The target was the toxin HicA from Alphaproteobacteria.

Target sequence: MTKADKLLDRVARNPAGDWTISDIQTLCDHLGWACLPPTGGGSHWKVAVPGSDTILTIPAKRPIKPVYIRKLMAFVKDGKHG

Starting antibody Fv, with heavy (H:) and light (L:) chains each numbered sequentially: VH: QVQLQESGPGLVKPSETLSLTCTVSGFSVSDRHWHWVRQAPGKGLEWLGVIYYTGTTYYNTPFTSRLTISVDTSKNQFSLKLSSVTAADTAVYYCARQDQMYFSHWGQGTLVTVSS VL: EIVLTQSPDFQSVTPKEKVTITCRASQSVEEFLHWYQQKPDQSPKLLIKHASLLNSGIPSRFSGSGSGTDFTLTINSLEAEDAATYYCQQFSGYFFTFGQGTKLEIK

A model of the two together, with the target as the first chain:
């Protein structure tokens, strides 16, 4: 079980944890998802999942609010991977 | 510190199977997605296929009947087999790591010549 | 299948000039367009990710722009070491494609 698999499991089990945008980037690298920083001085990152037309816009303020964590984990549960 | 290195025979006879291995160091092959890309002499880059950290594979359409990509986690390697080769398969073969939707790391490439 | 068409195929360039290379996608790829540099007898090297994000360690004279179908790679003050072939790449539907390449040579 890789460090990234362990991170994914911990995030999924505790969406209300102290998660950061860096944790989201690590997950996107692992999963093969796009993770784009904000443009023009904004505060929101974009996450794109292969096979979905939906782009998630996530405020980067630590901690990442659980609602965004749950949305990301729903894509993992649906088999959106890699 | 992450490095990828292709290895395998540089000469393969027509109709035989081309077999290459990519050795990954400084990173676990069980994370990310691992690709093969080739380049015929004087030509552009051609994507062949991928094996995902889950073991799922996707192959470029012209290669679906001839290409197999596999992983050996105990050796931290992934491999390419391309069956029924012809001179058209002569190329430099690269292995690459995918981060997100792009290729972050590449091997140095290995030339495989298909010739009698 | 998404086709990436680069322009020009070849360009002879003078040091210190601004160089622009384009990549056009047959369908929208949003921002998910990436640029690579390949010097003779070397493997490709990632330059720009997600249309405009400069990869770590890449000189700031390189920049990228665009979204949807039209993308540009710019070298703001060309250096001799920038003589190479440049490729755009996209990802859609679990498939990766490259543009045909743009070769830059120094005059």
């Amino acid at each position: 079980m890789t460090k990234a698999d362990k991170l994914l499991d911990r995030v999924a089990r505790n969406p209300a944890g102290d998660w950061t945008i860096s944790d989201i980037q690590t997950l996107c690298d692992h999963l093969g998802w796009a993770c784009l920083p904000p443009t023009g001085g904004g505060s929101h990152w974009k996450v794109a999942v292969p096979g979905s037309d939906t782009i998630l816009t996530i405020p980067a303020k630590r901690p990442i609010k659980p609602v965004y964590i749950r949305k990301l984990m729903a894509f993992v549960k649906d088999g959106k991977h890699g | 510190q992450v490095q990828l290195q292709e290895s395998g025979p540089g000469l393969v006879k027509p109709s035989e199977t081309l077999s290459l291995t990519c050795t990954v160091s400084g990173f676990s092959v069980s994370d990310r997605h691992w690709h093969w890309v080739r380049q015929a002499p004087g030509k552009g880059l051609e994507w062949l296929g991928v094996i995902y950290y889950t073991g799922t594979t996707y192959y470029n359409t012209p290669f679906t009947s001839r290409l197999t990509i596999s992983v050996d986690t105990s050796k931290n390697q992934f491999s390419l087999k391309l069956s029924s080769v012809t001179a058209a398969d002569t190329a430099v073969y690269y292995c690459a790591r995918q981060d997100q939707m792009y290729f972050s790391h590449w091997g140095q490439g290995t030339l495989v010549t298909v010739s009698s | 299948e998404i086709v990436l068409t680069q322009s020009p195929d070849f360009q002879s360039v003078t040091p210190k000039e601004k160089v622009t290379i384009t990549c056009r996608a047959s369908q929208s790829v949003e921002e998910f367009l990436h640029w690579y540099q390949q010097k003779p007898d070397q493997s490709p090297k990632l330059l720009i990710k997600h249309a405009s994000l400069l990869n770590s360690g890449i000189p700031s004279r390189f920049s990228g722009s665009g979204s949807g179908t039209d993308f540009t790679l710019t070298i703001n003050s060309l250096e001799a070491e920038d003589a190479a072939t440049y490729y755009c790449q996209q990802f859609s539907g679990y498939f990766f494609t490259f543009g045909q390449g743009t070769k830059l040579e120094i005059k």

All structures were computed, and each substitution's effect was inferred from how a prediction model rated the interface; nothing was measured.

## Variant 1: L:p.His50Phe

L:His50, in CDR-L2, rested against target Ala34 and Leu36. Replacing it with phenylalanine was predicted to stabilize the complex, and the variant became the incumbent, the design on which further substitutions were made and judged. The new ring kept both contacts and probably suited this nonpolar patch of strand better than a polar imidazole.

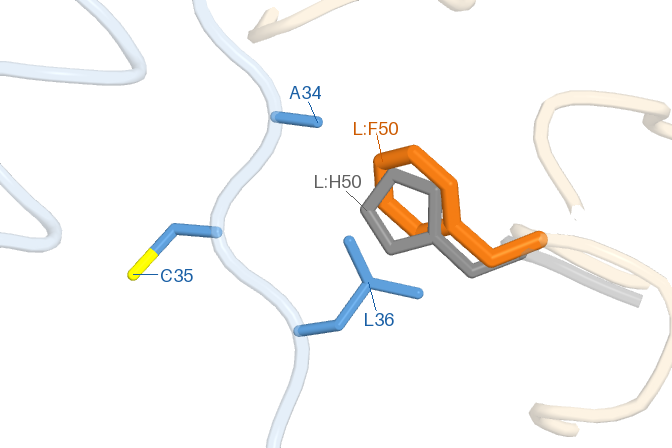
L:p.His50Phe beside target Ala34, Cys35 and Leu36, with the old side chain gray, the new one orange and target residues blue. The close-ups each come from a single predicted structure, whose polar contacts are dashed; the text counts only contacts that most of the models share.

## Variant 2: H:p.Tyr52Arg

H:Tyr52, in CDR-H2, only grazed target Leu31, His81 and Gly82. Arginine ranked better and was carried forward. It formed a hydrogen bond to the backbone of Gly82, suggesting that a long, flexible donor engaged the target's C-terminus more readily than a rigid ring.

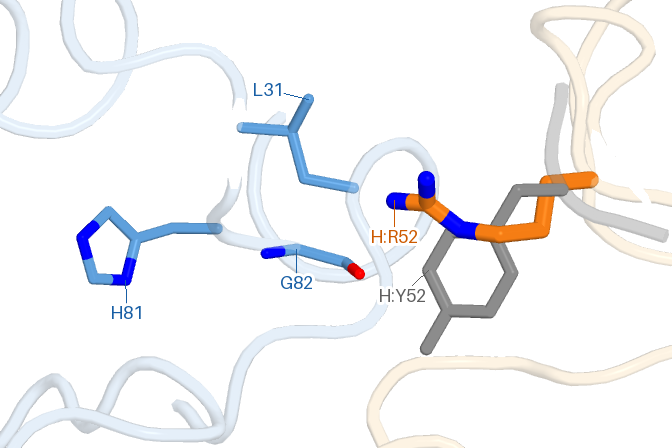
H:p.Tyr52Arg with target Leu31, His81 and Gly82.

## Variant 3: H:p.His33Asn

H:His33, in CDR-H1, lay against target Leu31 and hydrogen-bonded to the backbone of His30 and Leu31. Asparagine was inferior by the score, so histidine stayed. The smaller amide merely brushed target His30, Leu31 and Gly32, apparently lacking the reach to preserve the bonds.

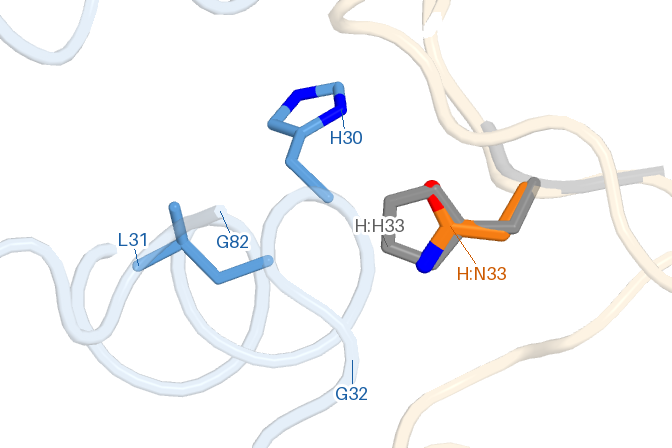
H:p.His33Asn with target His30, Leu31, Gly32 and Gly82.

## Variant 4: L:p.Phe50Leu

Leucine replaced the L:Phe50 ring that covered target Ala34 and Leu36. The variant ranked far worse and was dropped. Leucine retained only the Leu36 contact, and several CDR-H1 contacts also shifted. Hydrophobicity alone seemed insufficient, with the patch favoring a broad, flat side chain.

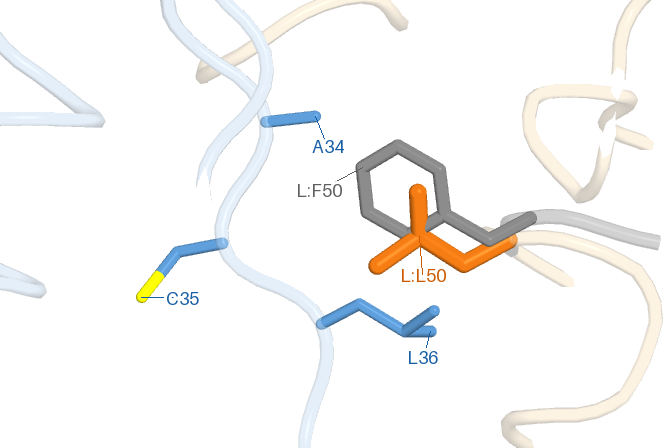
L:p.Phe50Leu beside target Ala34, Cys35 and Leu36.

## Variant 5: H:p.Tyr53Arg

H:Tyr53, in CDR-H2, contacted target Ala4 and Leu31. Arginine here was expected to help, and it joined the incumbent. It kept the Ala4 contact and gave up Leu31 for a salt bridge to Asp5 in the target's N-terminal helix. That charge pair was the likely benefit, perhaps aided by new hydrogen bonds from H:Asp31 and L:Tyr94 to the target backbone.

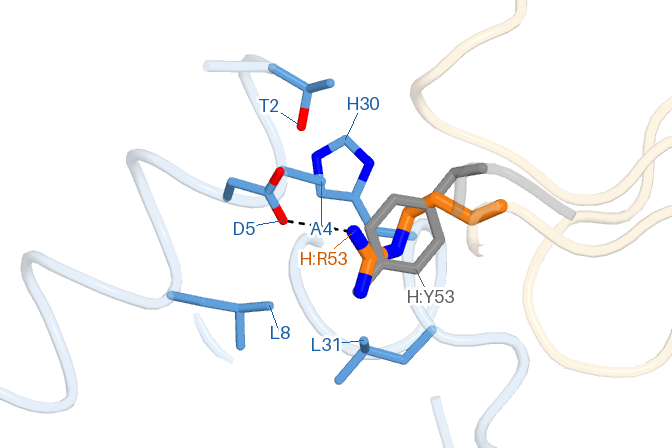
H:p.Tyr53Arg among target Thr2, Ala4, Asp5, Leu8, His30 and Leu31.

## Variant 6: H:p.Thr54Ile

The neighboring H:Thr54 made only glancing contact with target Gly82. Isoleucine ranked about the same and was not adopted. It too skimmed Gly82, so its extra nonpolar surface probably found little to bury. H:Arg52 and L:Tyr94 each lost a bond to the target backbone without evident cost.

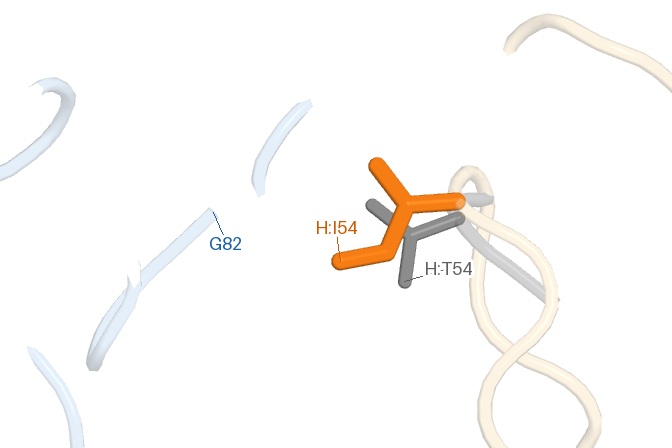
H:p.Thr54Ile near target Gly82.

## Variant 7: L:p.Leu33Ile

L:Leu33, in CDR-L1, had no consistent contact with the target. Exchanging it for its isomer was predicted to be roughly neutral, and the incumbent stood. Isoleucine likewise did not engage the target, which plausibly explained the indifference.

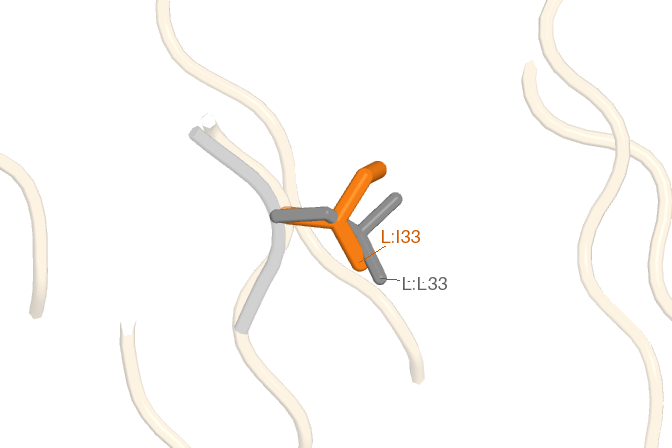
L:p.Leu33Ile, with no target residue near enough to draw.

## Variant 8: H:p.Thr54Val

Valine put a methyl group in place of the hydroxyl of H:Thr54, at the fringe of target Gly82. The variant was about level with the incumbent, and threonine remained. Valine lightly touched target His81 instead, reinforcing the impression of a peripheral position.

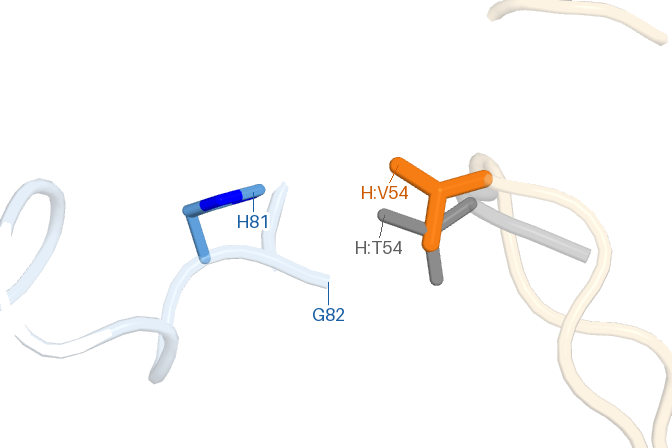
H:p.Thr54Val near target His81 and Gly82.

## Variant 9: H:p.Arg32Lys

H:Arg32, in CDR-H1, lay against Asp29 and His30 on a target helix, forming a salt bridge with the first and a hydrogen bond with the second. Lysine was predicted to destabilize the complex greatly and was rejected. It still touched Asp29 and bonded to its backbone, but lost the salt bridge and both His30 interactions. Positive charge alone apparently could not replace the guanidinium group, which can engage two neighbors at once.

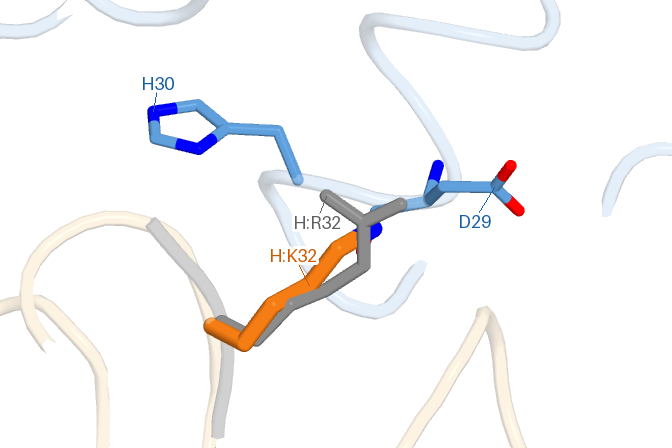
H:p.Arg32Lys beside target Asp29 and His30.

## Variant 10: H:p.Arg32Tyr

Tyrosine next replaced the arginine spanning target Asp29 and His30. It was far inferior by the score, and H:Arg32 was kept. The modelled pose changed, leaving the ring against target His81. A neutral aromatic residue presumably could not anchor the loop at Asp29.

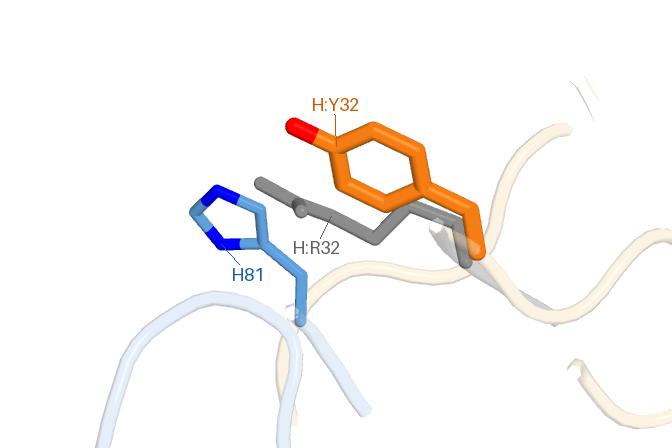
H:p.Arg32Tyr near target His81, with the old binder superimposed on the new pose.

## Variant 11: H:p.Arg32Met

Methionine offered a long, uncharged chain where H:Arg32 met target Asp29 and His30. This variant ranked far worse and was discarded. No reliable arrangement of the complex emerged, so new contacts could not be assigned, although the result fitted a need for arginine's polar head.

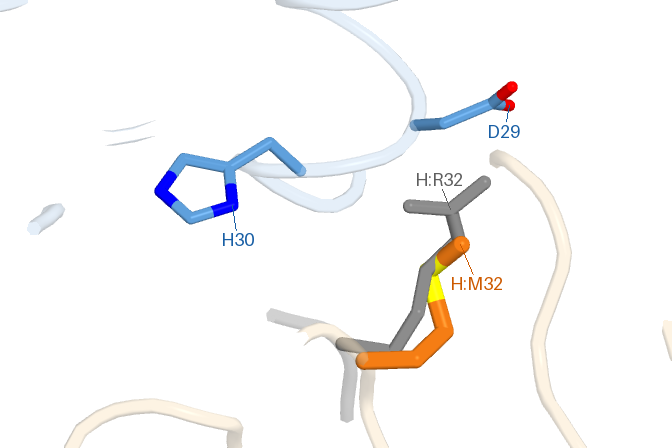
H:p.Arg32Met with target Asp29 and His30.

## Variant 12: L:p.Phe50Arg

Arginine was placed where L:Phe50 covered target Ala34 and Leu36. The substitution was expected to hurt severely, so phenylalanine stayed. The antibody could not be positioned with confidence. One plausible reason was the cost of burying a charge against a nonpolar patch.

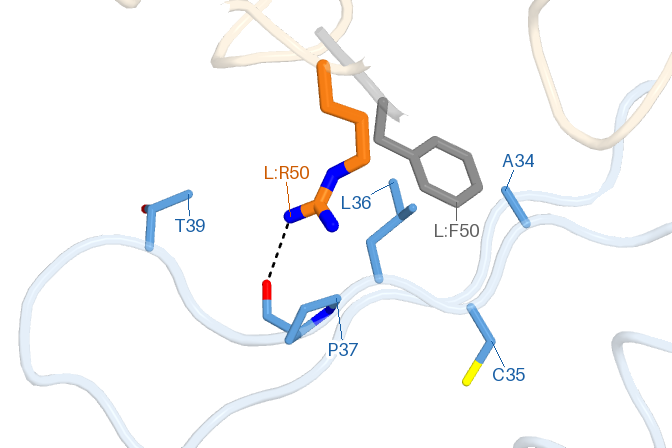
L:p.Phe50Arg with target Ala34, Cys35, Leu36, Pro37 and Thr39.

## Variant 13: H:p.Arg52Tyr

H:Arg52, by now hydrogen-bonded to the backbone of target Leu31 and Gly82, was returned to tyrosine. The reversal ranked far worse, and arginine was retained. The ring settled against target Pro50 and Gly82 but made neither bond. As in variant 2, hydrogen bonding seemed to matter more here than ring contact.

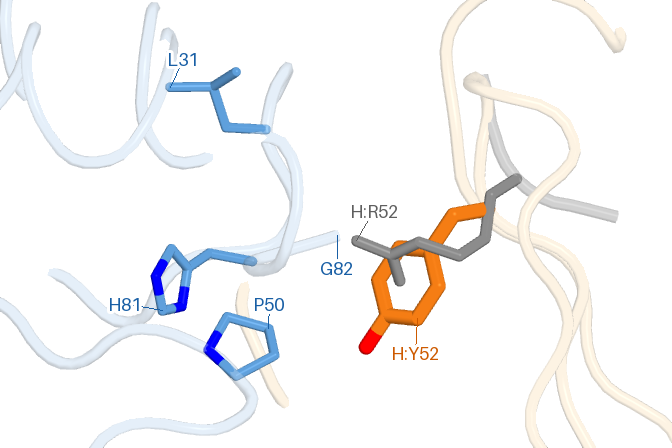
H:p.Arg52Tyr among target Leu31, Pro50, His81 and Gly82.

## Variant 14: H:p.Asp31Glu

H:Asp31, in CDR-H1, touched target Lys3 and His30, bonded to the backbone of Lys3 and Ala4, and used its own backbone to bond with His30. Glutamate left predicted stability essentially unchanged and was not adopted. It preserved these interactions and picked up target Thr2 as H:Ser30 lost it, suggesting room for either acid.

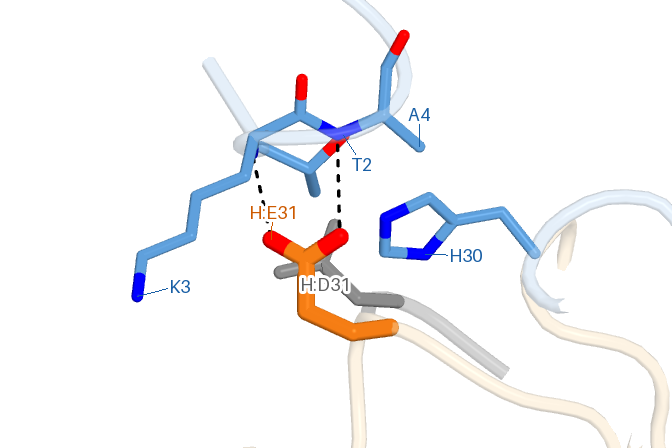
H:p.Asp31Glu with target Thr2, Lys3, Ala4 and His30.

## Variant 15: L:p.Tyr94Leu

L:Tyr94, in CDR-L3, leaned on target Pro50 and bonded to the backbone of Pro50 and Lys80. Leucine was comparable by the score, leaving the incumbent in place. It only grazed those residues, while H:Met101 gained contact with target Ala48. Either the tyrosine's bonds contributed little or their loss was offset; the contacts did not settle which.

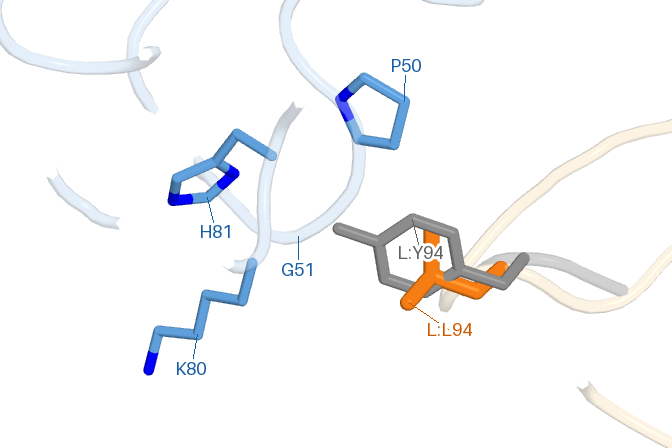
L:p.Tyr94Leu near target Pro50, Gly51, Lys80 and His81.

## Variant 16: H:p.His33Asn

This substitution was repeated with H:Arg53 now present, where H:His33 touched target Leu31 and bonded to its backbone. It was predicted to be strongly destabilizing and was rejected. Asparagine again scarcely reached target His30, Leu31 and Gly32. H:Arg52 also lost its Leu31 bond, though that loss had been tolerated in variant 6.

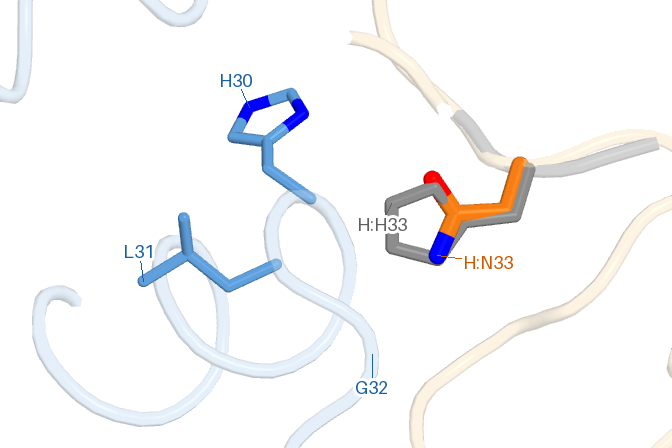
H:p.His33Asn beside target His30, Leu31 and Gly32.

## The resulting design and the target's preferences

Variant 5 was the best overall. It combined L:p.His50Phe, H:p.Tyr52Arg and H:p.Tyr53Arg, ranked far better than the start and had a confidently predicted interface.

Final sequence: VH: QVQLQESGPGLVKPSETLSLTCTVSGFSVSDRHWHWVRQAPGKGLEWLGVIRRTGTTYYNTPFTSRLTISVDTSKNQFSLKLSSVTAADTAVYYCARQDQMYFSHWGQGTLVTVSS VL: EIVLTQSPDFQSVTPKEKVTITCRASQSVEEFLHWYQQKPDQSPKLLIKFASLLNSGIPSRFSGSGSGTDFTLTINSLEAEDAATYYCQQFSGYFFTFGQGTKLEIK

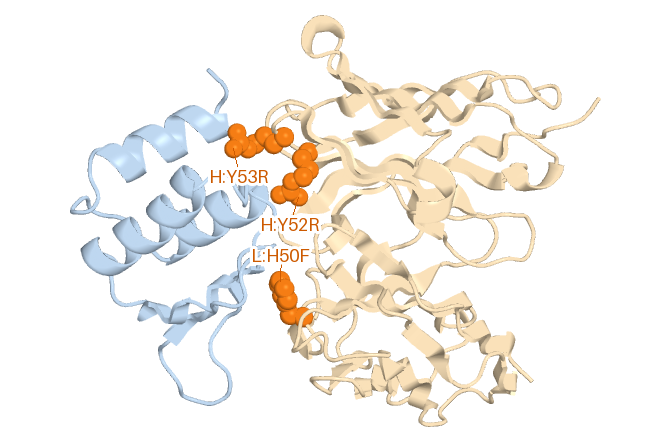
The whole final complex, with the target pale blue, the binder pale orange and side chains that differ from the start as orange spheres.

The predictions favored three heavy-chain arginines: H:Arg32 for target Asp29 and His30, H:Arg52 for the backbone of Leu31 and Gly82, and H:Arg53 for Asp5. They also favored H:His33 against target Leu31 and a nonpolar aromatic ring, L:Phe50, over Ala34 and Leu36. H:Gln100, H:Met101, L:Glu31 and L:Phe32 lined the modelled interface too, but were never varied.

The substitutions tried at H:Asp31, H:Thr54, L:Leu33 and L:Tyr94 were tolerated without predicted gain. The predictions argued against replacing H:Arg32, even with lysine; shortening H:His33 to asparagine; returning either CDR-H2 arginine to tyrosine; and facing the target's nonpolar patch with a smaller, polar or charged side chain in place of L:Phe50.